The target is a cysteine-rich CPCC domain-containing protein from Pseudomonadota.

Target sequence: MNQCPCCDYFSLARRGRSLVCPVCFWEDDCEDYKLPNIDAVSDVNNDLTLKKARANFKGFGACSKNFVEVVISKKERDTLKYERRSI

Starting minibinder: NGPRPMNEEDKIKAGEKILQMMILMRKLRRLVKDKAPRDEFESQIANLKRVVEEFLEKQREFEPEEEIQKLRRFYDGFMEEVQRLYRAAQ

All structures and outcomes here are computed predictions rather than measurements, and real binding may differ.

## Mutant 1: p.Asp39Trp

Asp39, in the binder's second helix, rests against target Ala13 and forms a salt bridge with target Arg14. Replacing it with tryptophan is predicted to impair binding, so the starting design remains the parent, the base for further mutations. The mutant has no reliable pose, but a bulky, neutral indole could not keep the charge pair, which may explain the loss.

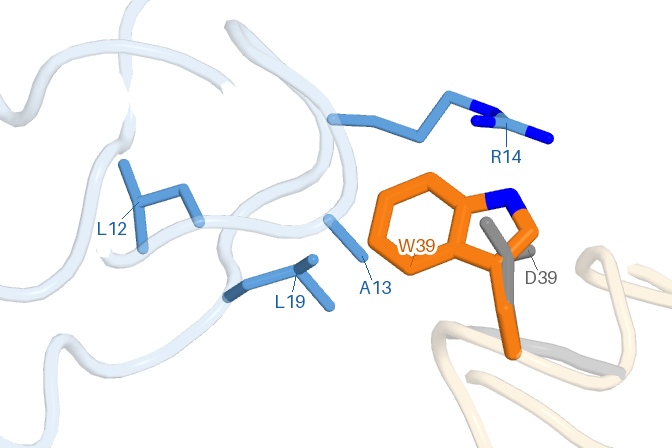
Mutation p.Asp39Trp is overlaid on the parent's pose, with the old side chain gray, the new one orange, and target residues, including Ala13 and Arg14, blue. Dashes in these pictures mark polar contacts in a single prediction; some don't hold up in repeat predictions, and the text doesn't count them.

## Mutant 2: p.Leu24Ala

On the binder's first helix, Leu24 lies against target Val20 and Phe25. The alanine mutant scores below the parent. Its placement is uncertain, though a lone methyl group probably covers too little of this hydrophobic patch.

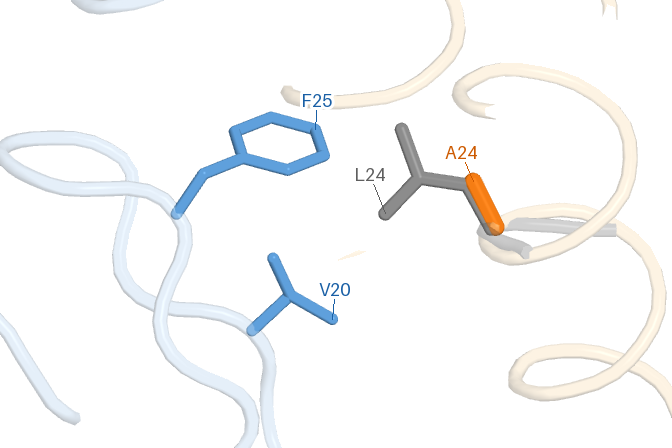
Mutation p.Leu24Ala is overlaid on the parent's pose beside target Val20 and Phe25.

## Mutant 3: p.Asp39Gln

Binder Asp39, the partner of target Ala13 and Arg14, now becomes glutamine. Predicted affinity is lower, and no dependable complex emerges. Since both a polar amide and an aromatic ring fall short, the negative charge likely matters here.

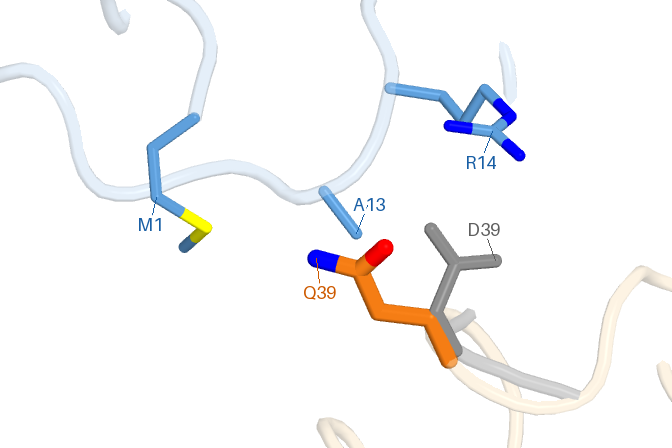
Mutation p.Asp39Gln is superimposed on the parent's pose near target Ala13 and Arg14.

## Mutant 4: p.Glu40Ser

Glu40, in the binder's second helix, contacts target Arg14, Arg17 and Leu19, forming salt bridges with both arginines. With serine, predicted binding is essentially unchanged, and the parent is kept. The binder adopts a different pose, in which Ser40 hydrogen-bonds to target Asn46. That arrangement may offset the lost bridges, so the tie does not show that they are dispensable.

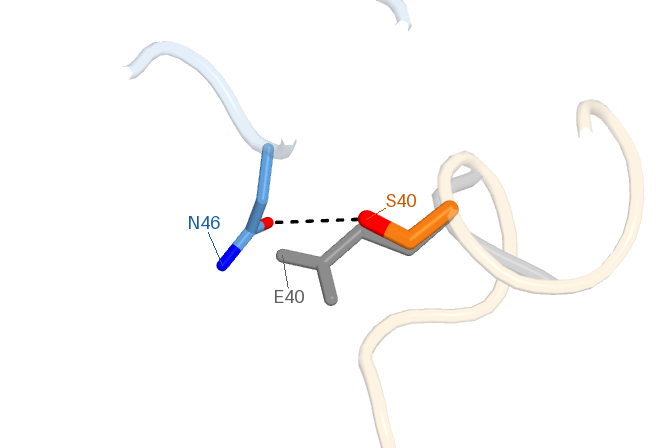
Mutation p.Glu40Ser appears with target Asn46, with the parent laid onto the new pose.

## Mutant 5: p.Glu16Lys

Binder Glu16, on the first helix, only grazes target Asn66. Reversing its charge gives a mutant that underperforms in silico and cannot be placed reliably. Repulsion from nearby target Lys65 is conceivable, but the contacts do not establish a cause.

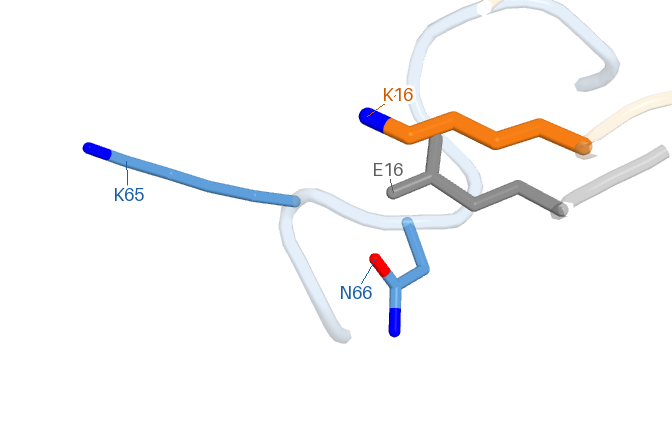
Mutation p.Glu16Lys is shown beside target Lys65 and Asn66.

## Mutant 6: p.Glu54Gly

In the binder's second helix, Glu54 makes marginal contact with target Glu69 and Val70. The glycine mutant scores about level with the parent and is not retained. Its pose is uncertain. Removing an acid near target Glu69 may help about as much as glycine's flexibility costs the helix.

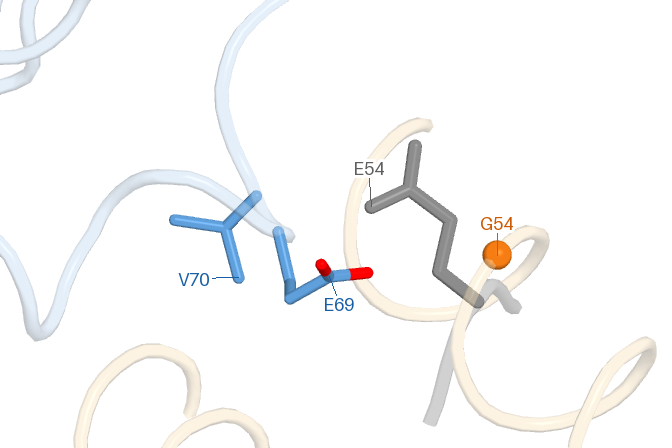
Target Glu69 and Val70 are drawn with p.Glu54Gly.

## Mutant 7: p.Arg50Met

Arg50, also in the binder's second helix, hydrogen-bonds to the backbone of target Val70 and leans on target Ile72. With methionine there, the design is predicted to bind more weakly. No trustworthy pose results, but methionine offers length without a hydrogen-bond donor, suggesting that the backbone bond matters.

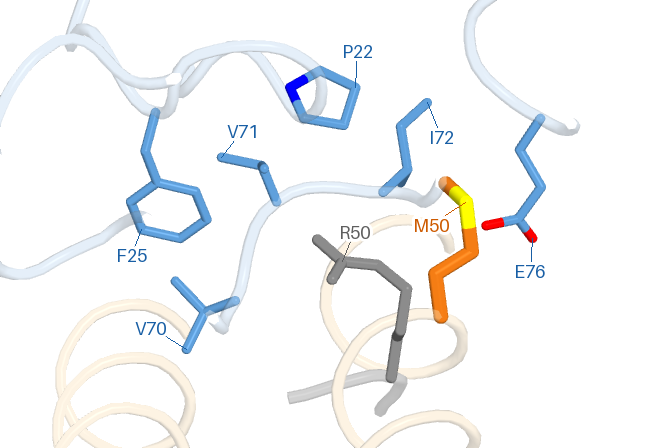
Mutation p.Arg50Met is shown among target residues including Val70 and Ile72.

## Mutant 8: p.Leu31Tyr

Binder Leu31, in the first helix, makes a nonpolar contact with target Leu19. Tyrosine lowers predicted affinity and leaves the binding geometry unresolved. Its rigid ring and polar hydroxyl may suit this spot less well than an aliphatic side chain.

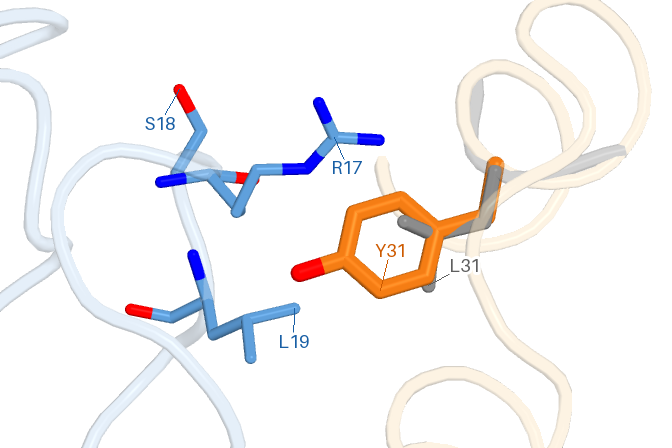
Mutation p.Leu31Tyr is overlaid on the parent's pose by target Arg17, Ser18 and Leu19.

## Mutant 9: p.Glu16Asp

This mutation shortens binder Glu16, which brushes target Asn66, while preserving its charge. The mutant scores below the parent and lacks a convincing pose. Charge alone therefore cannot explain the preference for glutamate; its reach or greater helix propensity may contribute.

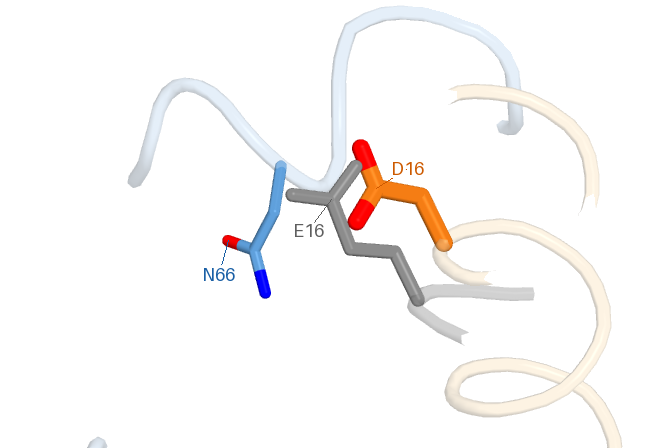
Mutation p.Glu16Asp appears next to target Asn66.

## Mutant 10: p.Glu54Asn

Binder Glu54, at the fringe of target Glu69 and Val70, becomes a shorter, neutral amide. The change is predicted to improve binding greatly, and this mutant becomes the parent.

Asn54 hydrogen-bonds to target Glu69 and sits against target Val70. Trading likely repulsion for a hydrogen bond would explain why asparagine helps where glycine does not. Elsewhere, binder Asn47 gains contact with target Phe25, while binder Gln20, Leu24 and Glu40 lose packing against target Val70, Phe25 and Arg17, respectively.

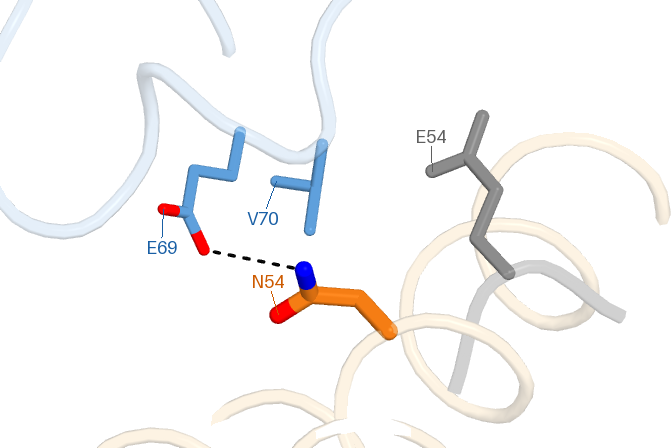
Mutation p.Glu54Asn is shown with target Glu69 and Val70.

## Mutant 11: p.Glu16Arg

In the parent carrying Asn54, binder Glu16 still only skims target Asn66. Arginine here makes predicted affinity much lower. Arg16 both touches and hydrogen-bonds to target Asn66, but binder Lys27 loses its bond to the backbone of target Ser18. A local gain may thus disturb the fit elsewhere.

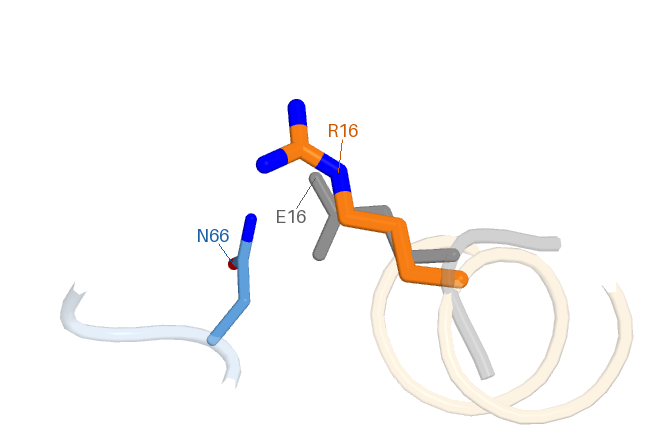
Target Asn66 is drawn beside p.Glu16Arg.

## Mutant 12: p.Gln44His

From the binder's second helix, Gln44 lies against target Leu19 and Val20 and hydrogen-bonds to the latter's backbone. The histidine mutant scores far below the parent, with no reliable pose. A stiff imidazole probably cannot reach the backbone as the flexible amide does.

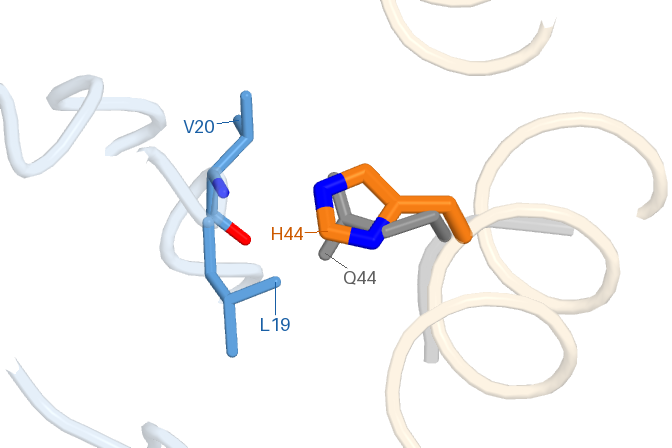
Mutation p.Gln44His appears with target Leu19 and Val20.

## Mutant 13: p.Glu40Arg

Binder Glu40 pairs with target Arg14 and Arg17 in this parent and also touches target Leu19. Substituting arginine is predicted to impair binding severely. The new contacts are uncertain, but a positive charge facing two arginines would likely turn attraction into repulsion.

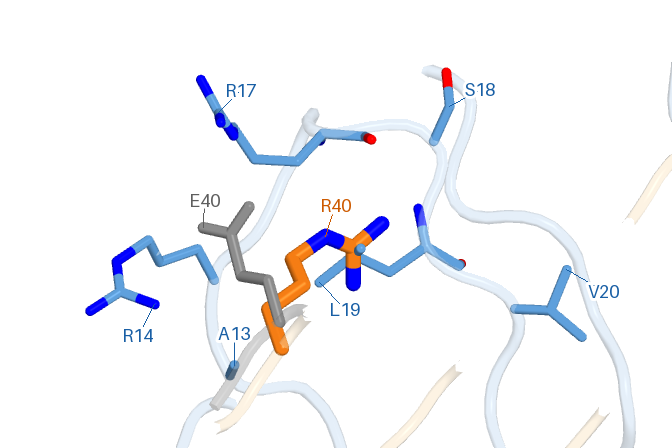
Mutation p.Glu40Arg is superimposed on the parent's pose near target Arg14, Arg17 and Leu19.

## Mutant 14: p.Arg50Val

Valine replaces binder Arg50, which bonds to the target backbone at Val70 and contacts target Ile72. The mutant underperforms by a wide margin in silico, and its placement is unclear. Like methionine, valine has no side-chain donor, again pointing to the backbone hydrogen bond.

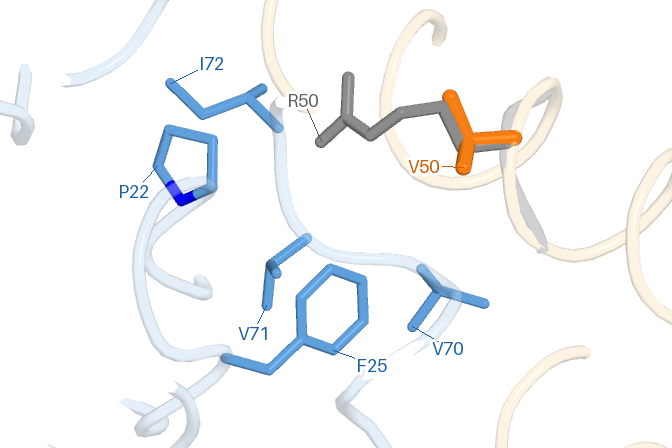
Mutation p.Arg50Val is overlaid on the parent's pose by target Val70 and Ile72.

## Mutant 15: p.Glu40Thr

Binder Glu40, which bridges target Arg14 and Arg17 beside target Leu19, becomes threonine. This design is predicted to bind far more weakly. A short, neutral side chain presumably forfeits both salt bridges, and no credible alternative pose appears. The chemically similar serine was tested in a different parent, which limits comparison.

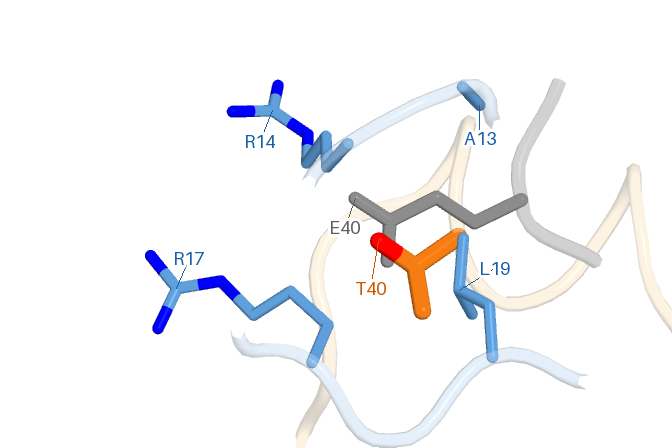
Mutation p.Glu40Thr is shown with target Ala13, Arg14, Arg17 and Leu19.

## Mutant 16: p.Leu31Ser

Binder Leu31 has only a glancing contact with target Leu19 in the current parent. The serine mutant scores far lower and yields no dependable pose. So faint a contact does not explain the drop; leucine may support the binder's own helix better than serine or tyrosine does.

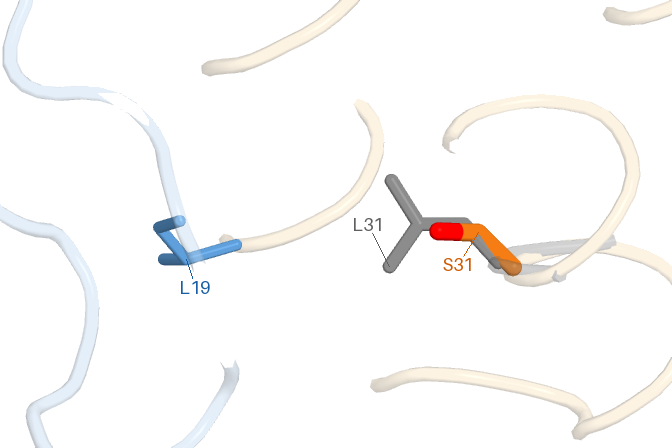
Target Leu19 is drawn next to p.Leu31Ser.

## Mutant 17: p.Gln20Gly

Gln20, in the binder's first helix, hydrogen-bonds to the backbone of target Asn66 and rests on target Phe67. The glycine mutant is predicted to bind much more tightly and becomes the parent, retaining Asn54.

Gly20 itself only brushes target Phe25 and Val70. Binder Lys13 now packs against target Glu69, and binder Glu16 bonds to the Glu69 backbone despite their like charges. Binder Asn47 and Val51 lose contact with target Phe25, as does binder Asn54 with target Val70. Removing the side chain may let the first helix settle more favorably against the target.

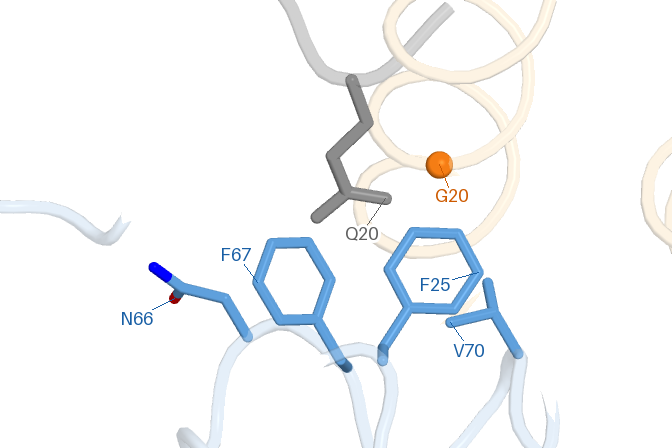
Mutation p.Gln20Gly appears among target Phe25, Asn66, Phe67 and Val70.

## Mutant 18: p.Glu40Tyr

Binder Glu40 now packs against target Arg14, Arg17 and Leu19, with both salt bridges intact. Predicted affinity is far lower with tyrosine, so the parent stays. Tyr40 touches both arginines and hydrogen-bonds to target Arg14, but this apparently cannot replace charge pairing. Among other shifts, binder Glu16 loses its backbone bond and packing with target Glu69.

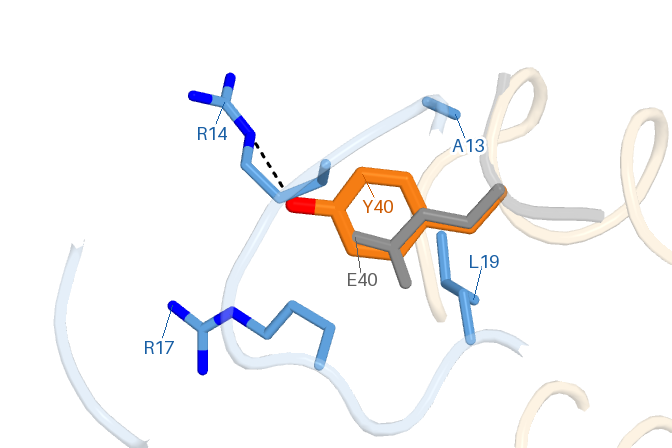
Mutation p.Glu40Tyr is shown with target Ala13, Arg14, Arg17 and Leu19.

## What the predictions favor

The best design is mutant 17, p.Gln20Gly + p.Glu54Asn, which far outperforms the starting design in silico.

Final sequence: NGPRPMNEEDKIKAGEKILGMMILMRKLRRLVKDKAPRDEFESQIANLKRVVENFLEKQREFEPEEEIQKLRRFYDGFMEEVQRLYRAAQ

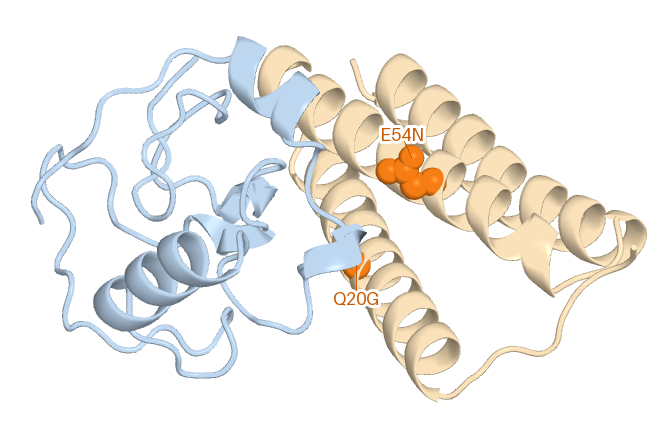
The final complex has the target in pale blue and the binder in pale orange, with orange spheres marking the changes p.Gln20Gly + p.Glu54Asn.

The predictions favor acids at binder positions 39 and 40, facing the target loop that carries Arg14 and Arg17. Along the same binder helix, Gln44 and Asn47 hydrogen-bond to the target backbone at Val20, and Arg50 does so at target Val70, although Asn47 was never varied. On the first helix, binder Leu24 covers target Val20 and Phe25, and leucine at 31 and glutamate at 16 score above every replacement tried.

Binder position 20 does better with glycine than glutamine, probably by making room: in the final model, binder Leu19 and Ile23 both meet target Phe67. Position 54 favors a neutral amide near target Glu69, though Asn54 is not among the final model's main contacts.

The changes to avoid, by these predictions, are neutralizing or reversing the acids that face the target's arginines, shrinking binder Leu24, and replacing the long polar side chains at binder positions 44 and 50 that reach the target's backbone.